The surface this minibinder covered on the bacterial tail terminator ran from a helix studded with arginines and leucines, across a loop bearing a phenylalanine, to the neighbouring strands. All structures and outcomes here were inferred from a computational model, and none was measured.

Target: MSQIGSALRTFALSSSAIDDAIGDRMSPGHRPQGEPGDGAAVTYQIITSTPDESLTGDARHETARIQFDVYDNDEDNADAVARQLRLRLLQAFGTLPVSDADDAAELFVTGVSTAGGVRHSSNQAPIDASDDWLYRVGFDLTVSFNPPS

Starting binder: SSEKSYSELSKDEKELFKEFKKTLKDFFEKYKDEYPALFDDGLEEALKIEDVEELHEFVNKLMEKVREEEREKQ

Backbone model:
Amino acid sequence: MSQIGSALRTFALSSSAIDDAIGDRMSPGHRPQGEPGDGAAVTYQIITSTPDESLTGDARHETARIQFDVYDNDEDNADAVARQLRLRLLQAFGTLPVSDADDAAELFVTGVSTAGGVRHSSNQAPIDASDDWLYRVGFDLTVSFNPPS
Amino acid sequence: SSEKSYSELSKDEKELFKEFKKTLKDFFEKYKDEYPALFDDGLEEALKIEDVEELHEFVNKLMEKVREEEREKQ
Repeated sequence: MSQIGSALRTFALSSSAIDDAIGDRMSPGHRPQGEPGDGAAVTYQIITSTPDESLTGDARHETARIQFDVYDNDEDNADAVARQLRLRLLQAFGTLPVSDADDAAELFVTGVSTAGGVRHSSNQAPIDASDDWLYRVGFDLTVSFNPPS
Repeated sequence: SSEKSYSELSKDEKELFKEFKKTLKDFFEKYKDEYPALFDDGLEEALKIEDVEELHEFVNKLMEKVREEEREKQ
């Protein structure tokens, strides 16, 4: 799990609006957590990353493109949660801890930009009908940051 | 992009937007001595912005100046 993904998750879930909408159902990878009836769930994936492997006197730079997907059986709710999540994540500037631990490592975000548009789709997975996630609303962000020291 | 302004946001989104402006105030105060261009160009103009996308774009431009100053220190 990347530190930037973990930091953005921690930042998102520290908002009471986001916590109310998805609880802790925000996870890396392709599989949303919980059951469709529990409310919306979010996945995120690092699509590209340019890590700076040299730290000798250089400005520390990484730029990542990160895909977020919101899953719900109610398309209007998935859309509303995606809008709220995107608005929250666009605020992620400055020092962010990578987790909610008291002495978590910190990284520094220098930019967040929308990459592409909002996507709407139906879930086509061959899953038990009672467990189907019917709607997915997704968006990508590009995030520029200095990794933890 | 969406043409949403502050008046078109839901209650929860309005709270997030107010939180954003408070966070920017704290950020500018924390970093004003380290990045004087943020202070000179800054906070008063950001607080006047009532469009979410415009505020975000303004902040990204300031953070680009931070990145440029960091590169010049190297």

The binder's first and third helices made up the interface. Its E13, E19 and E53 formed salt bridges with target R83, R88 and R86 respectively, while its F20, V59 and M63 gathered around target F93. A script chose the edits, always on the binder, and each mutant was compared with the running best, initially this design.

The model said Y31->R, V52->A and R67->K weakened the interface. Binder Y31 had hydrogen-bonded to target T95 and leaned on F108, while the valine and arginine had rested on target L87 and T110. The mutant could not be placed reliably, so its new contacts were unknown.

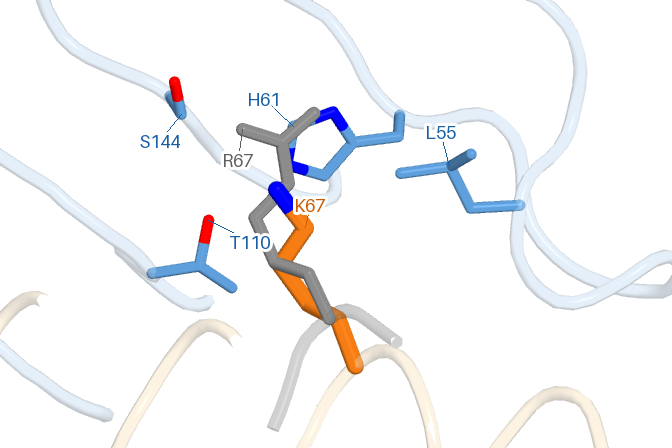
R67->K beside target H61 and T110, with the old side chain gray, the new one orange and target residues blue. Dashes in these pictures mark polar contacts in a single prediction; the text counts only contacts that most of the models share.

My guess from the prediction was that D12->S, E19->L and F20->W weakened binding. No dependable pose emerged, but leucine could not have kept the salt bridge to target R88, and tryptophan may have crowded target Q91 and F93.

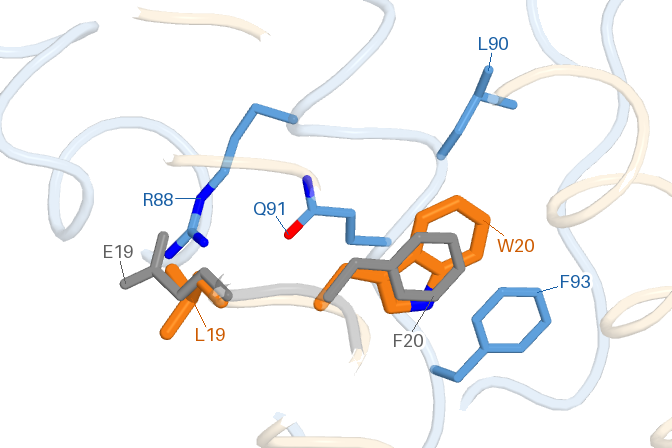
F20->W and E19->L overlaid on the earlier pose, near target R88, Q91 and F93.

For F20->T, M63->T and R67->T, the computed verdict was an impaired binder. Its placement was uncertain. Binder M63 had spanned target F93, F108 and T110, and short threonines probably covered this surface poorly.

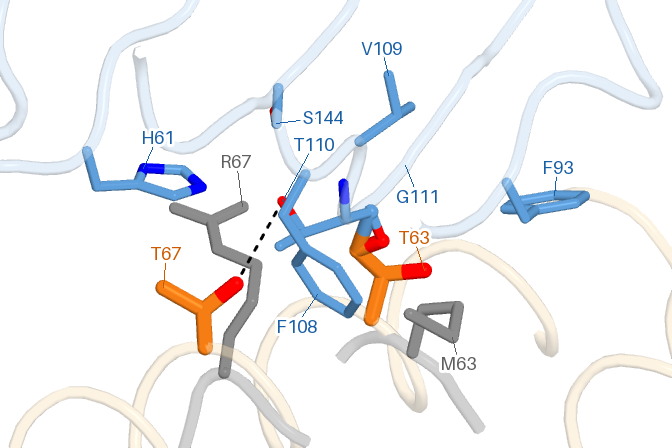
M63->T and R67->T with target F93, F108 and T110.

From what the model said, F20->I and R71->E likely diminished binding. Binder R71 had no regular partner, which cast suspicion on removing the ring from against target Q91 and F93, though there was no trustworthy structure to check.

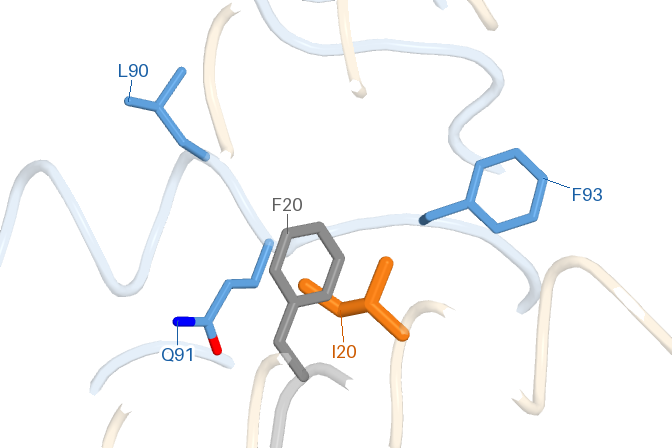
F20->I with target L90, Q91 and F93.

Modelled with the target, the K4->R, F27->K and E70->R mutant seemed a far stronger binder. In the first helix, F27 had lain on target G94 and F108; the lysine instead lay along target F93 and hydrogen-bonded to its backbone. In the third, R70 replaced an idle glutamate, packing on target F108 and hydrogen-bonding to N146. Long aliphatic stems with polar tips plausibly suited these aromatic patches edged with hydrogen-bond acceptors. Binder position 4 stayed positive beside target R83. Elsewhere, binder E19 and T23 gained hydrogen bonds to target S15 and Q91. All three edits were carried forward.

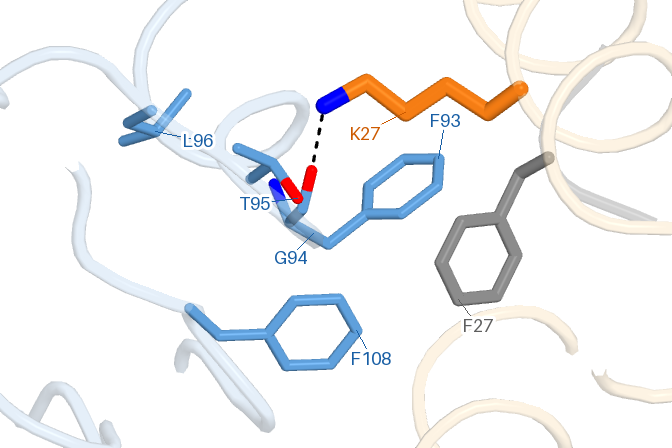
F27->K with target F93, G94 and F108.

The model said L16->F, Y35->W and E53->S greatly weakened the interface. It found no convincing arrangement. Binder L16 had nestled among target A17, Q84 and L87, perhaps too snugly for a ring, and serine lacked the charge to pair with target R86. Binder Y35 had been out of contact.

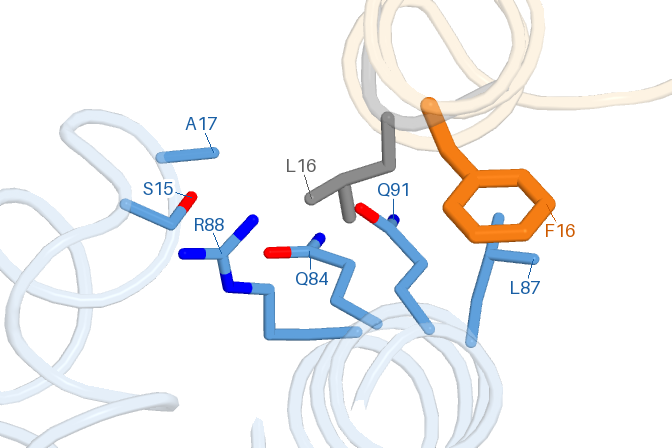
L16->F overlaid on the earlier pose, among target A17, Q84 and L87.

My reading of the prediction was that N60->T, R70->N and Q74->K weakened binding sharply. Binder N60 had hydrogen-bonded to the backbone of target V112, which threonine only grazed. The shorter N70 lost target F108 and N146, and binder K74 found no partner. Both third-helix losses probably mattered.

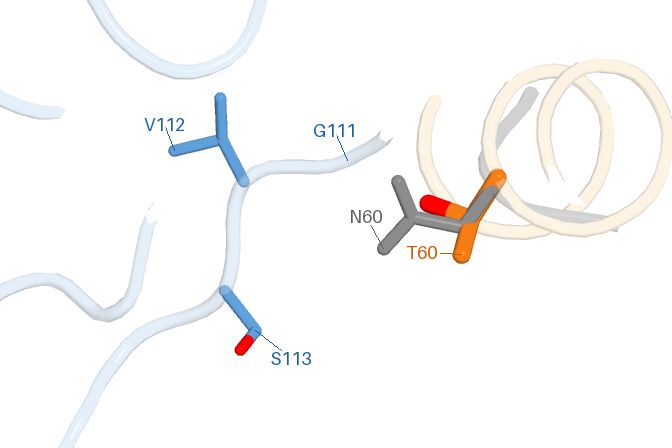
N60->T with target G111, V112 and S113.

For L24->I, K27->Y and R70->T, the predicted verdict was a badly impaired binder. No pose was reliable. The edits removed the lysine and arginine that had engaged target F93, F108 and N146, a likelier cause than reshaping the binder's leucine against target F93.

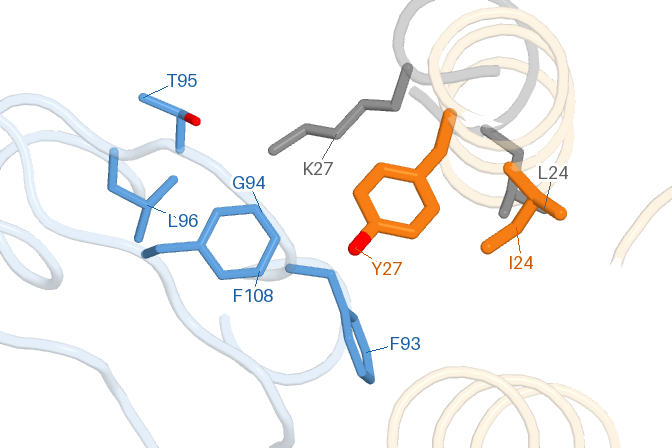
K27->Y and L24->I with target F93, G94 and F108.

Going by the model, E19->L, Y31->S and Q74->F likely diminished binding a great deal. The complex was unresolved, but leucine could not have kept the polar links to target S15 and R88, and serine was probably too small to cover target G94 and F108 as tyrosine had.

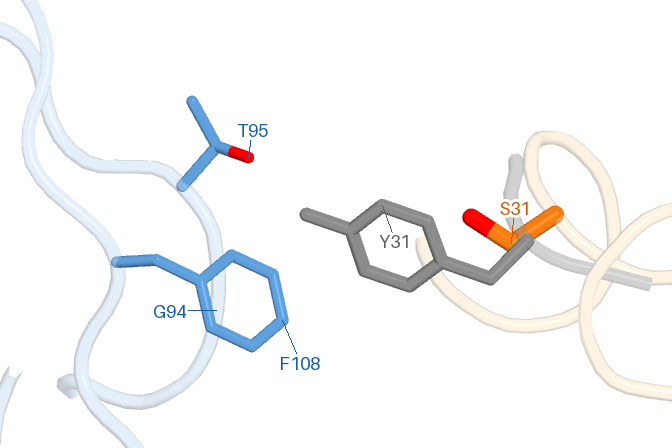
Y31->S overlaid on the earlier pose, near target G94, T95 and F108.

In the modelled complex, D12->V with K14->R looked like a far stronger binder. Both sat in the first helix. Valine packed on target Q84 as aspartate had, and binder position 14 made no lasting contact before or after. Shedding a charge at the interface rim may have helped, but the contacts did not explain so large a gain. Both edits joined the running best.

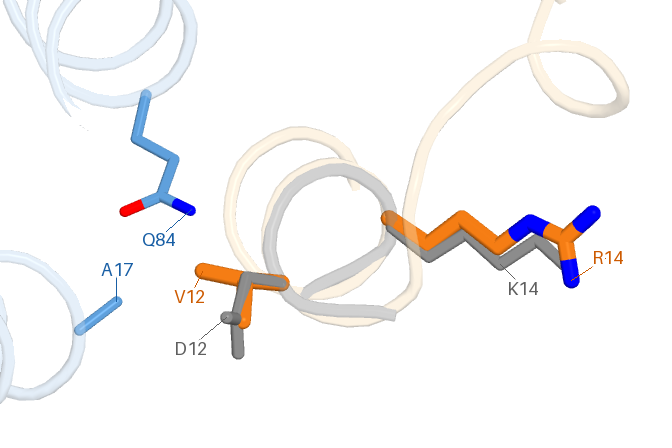
D12->V and K14->R with target A17 and Q84.

The model said E3->S and E15->K weakened the interface. Neither glutamate had held the target, and the lysine even added a hydrogen bond to target S16. Binder L24 and F28 gained contact with target F93, while binder F20 left target L90. These shifts offered no clear cause.

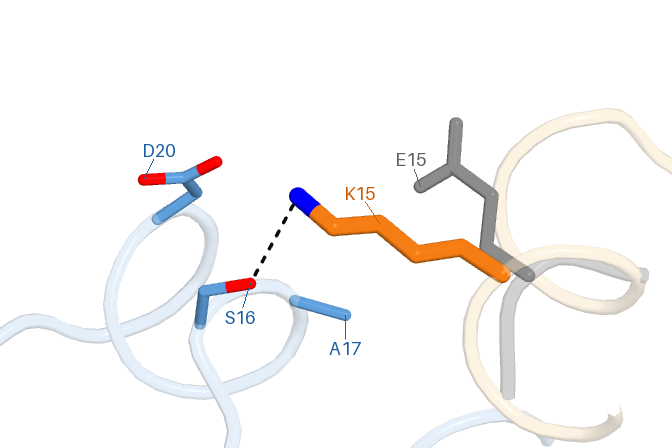
E15->K with target S16, A17 and D20.

My guess from the modelling was that R70->I and Q74->W weakened binding considerably. Isoleucine still touched target F108 but lost the hydrogen bond to N146, suggesting that packing alone was insufficient there. The terminal tryptophan merely brushed target R60, and binder L16 and F20 slipped off target L87 and L90.

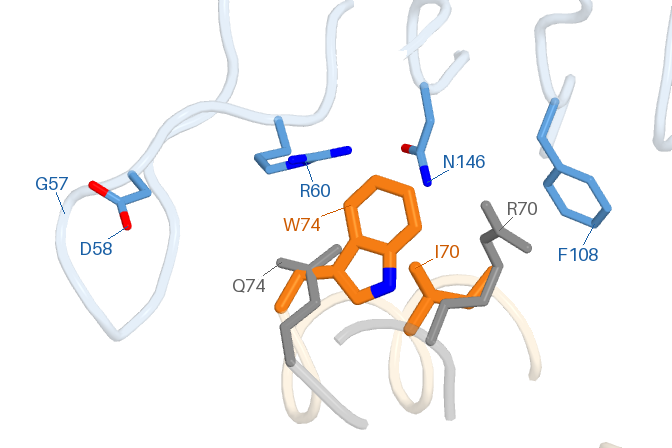
R70->I and Q74->W with target R60, F108 and N146.

For E13->M, V59->W and Q74->Y, the computed verdict was a severely impaired binder. It had no credible pose. Methionine gave up the charge that paired with target R83, and tryptophan may have overfilled the valine's space against target F93.

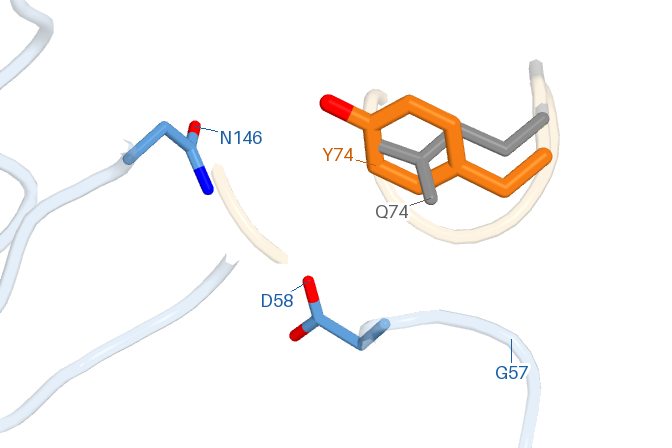
Q74->Y overlaid on the earlier pose, near target G57, D58 and N146.

From what the model said, K48->A, R67->F and R71->I likely diminished binding greatly. In the running best, R67 and R71 at the far end of the third helix formed salt bridges with target loop residues D52 and D58. Their replacements packed on target L55, apparently a poor exchange on an acidic loop. Binder position 48 stayed out of contact.

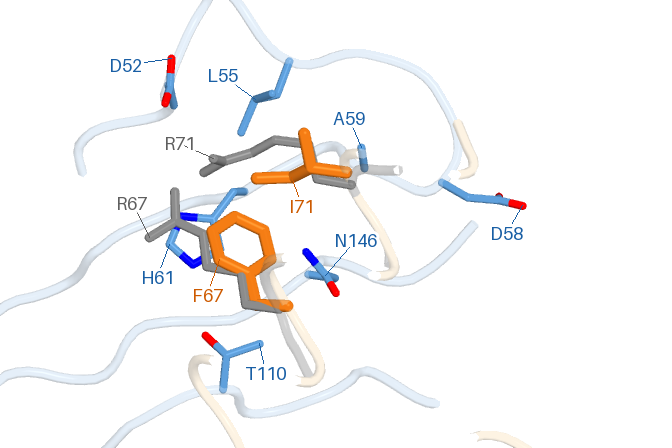
R67->F and R71->I with target D52, L55, D58 and H61.

Modelled with the target, E13->Q, R67->N and R71->K seemed a far weaker binder. All three positions stayed polar, yet their salt bridges to target R83, D52 and D58 disappeared. Even lysine failed to hold target D58, hinting that reach and shape mattered alongside charge.

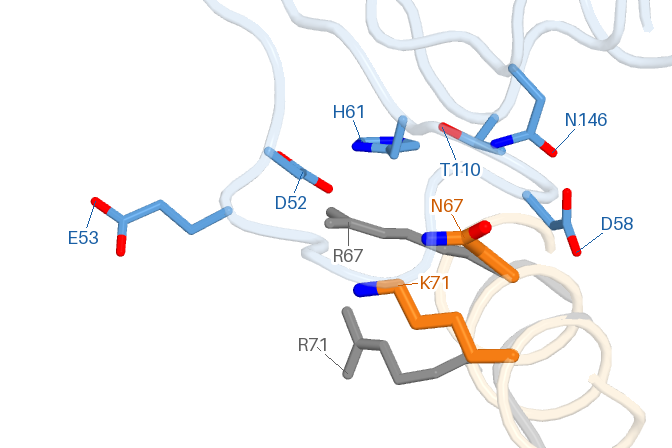
R67->N and R71->K with target D52, D58 and T110.

The model said V12->T, E19->H and R67->K weakened the interface markedly. It could not settle on a pose. Histidine was an unlikely partner for target R88, and lysine may not have reproduced arginine's hold on both target D52 and H61.

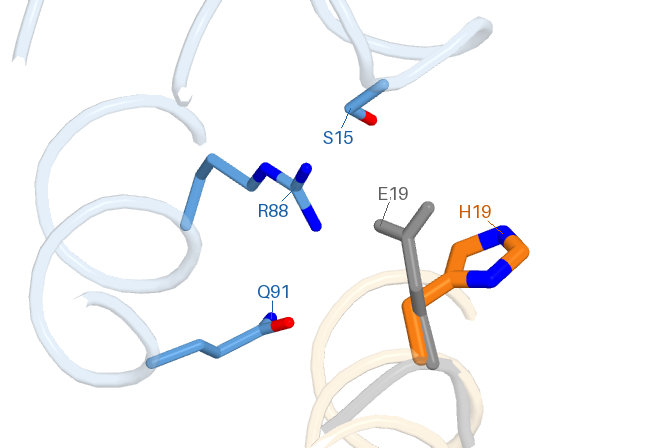
E19->H overlaid on the earlier pose, near target S15, R88 and Q91.

My reading of the model was that V12->L, E13->Y and F20->L weakened binding substantially. With the placement uncertain, I could only suspect the loss of the acid facing target R83 and of the ring resting on target L90 and Q91.

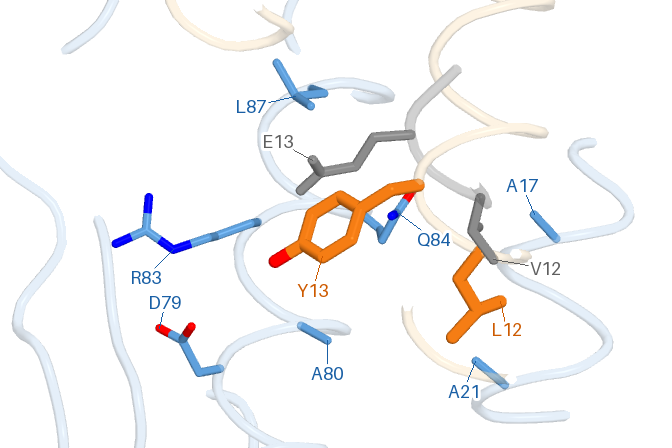
E13->Y and V12->L with target R83, Q84 and L87.

For E19->R, F20->Y and L24->A, the predicted verdict was a heavily impaired binder. The new contacts could not be read with confidence. Reversing the charge opposite target R88 probably caused repulsion, and the added hydroxyl may have sat poorly near target L90.

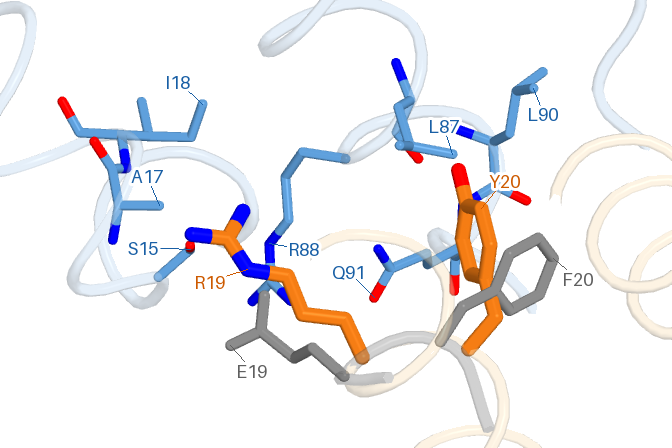
E19->R and F20->Y overlaid on the earlier pose, near target R88, L90 and Q91.

In the modelled complex, L24->I, K48->A and H56->N looked like a stronger binder. Isoleucine packed on target F93, which leucine had only skimmed. Asparagine kept histidine's contact with target L90 and its hydrogen bond to the target V112 backbone, while alanine touched nothing on the target. Binder T23 and N60 gained hydrogen bonds to target Q91 and S113. L24->I and K48->A had each appeared in a losing mutant, a reminder that a group's result need not apply to each member. All three edits were kept.

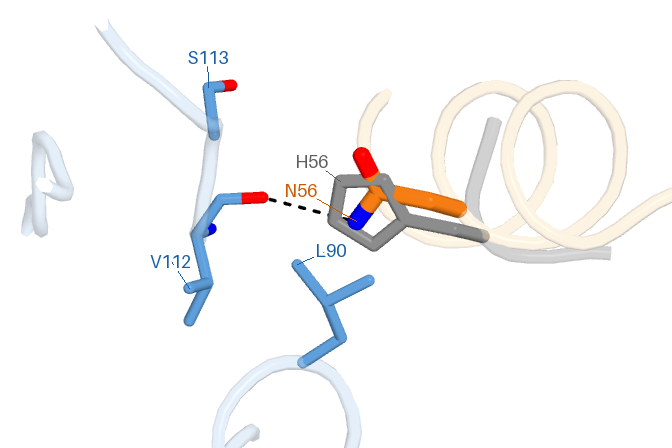
H56->N with target L90, V112 and S113.

That mutant was the overall best, with a confidently modelled interface and far better predicted binding than the start. It carried K4->R, D12->V, K14->R, L24->I, F27->K, K48->A, H56->N and E70->R.

Final binder: SSERSYSELSKVERELFKEFKKTIKDKFEKYKDEYPALFDDGLEEALAIEDVEELNEFVNKLMEKVREERREKQ

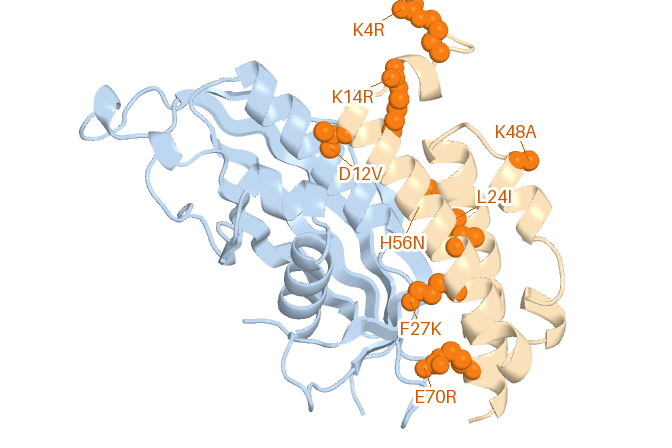
The final complex, with the target pale blue, the binder pale orange and side chains that differ from the start as orange spheres.

No edit was tested alone, so the lessons remained inferences. Along the target's helix, the predictions favored glutamates at binder positions 13, 19 and 53 to meet target R83, R88 and R86, with binder V12, L16 and F20 supplying nonpolar packing. Around target F93 and F108 they favored hydrophobic binder residues I24, V59 and M63, bordered by K27, Y31 and R70, which both packed and hydrogen-bonded. Binder asparagines at 56 and 60 suited the backbone of target V112, and binder R67 suited target D52 and H61. The predictions went against mutants that neutralised or reversed the binder's interface acids, replaced its F20, Y31, R67 or R70, or put bulky aromatics at its positions 16 and 59.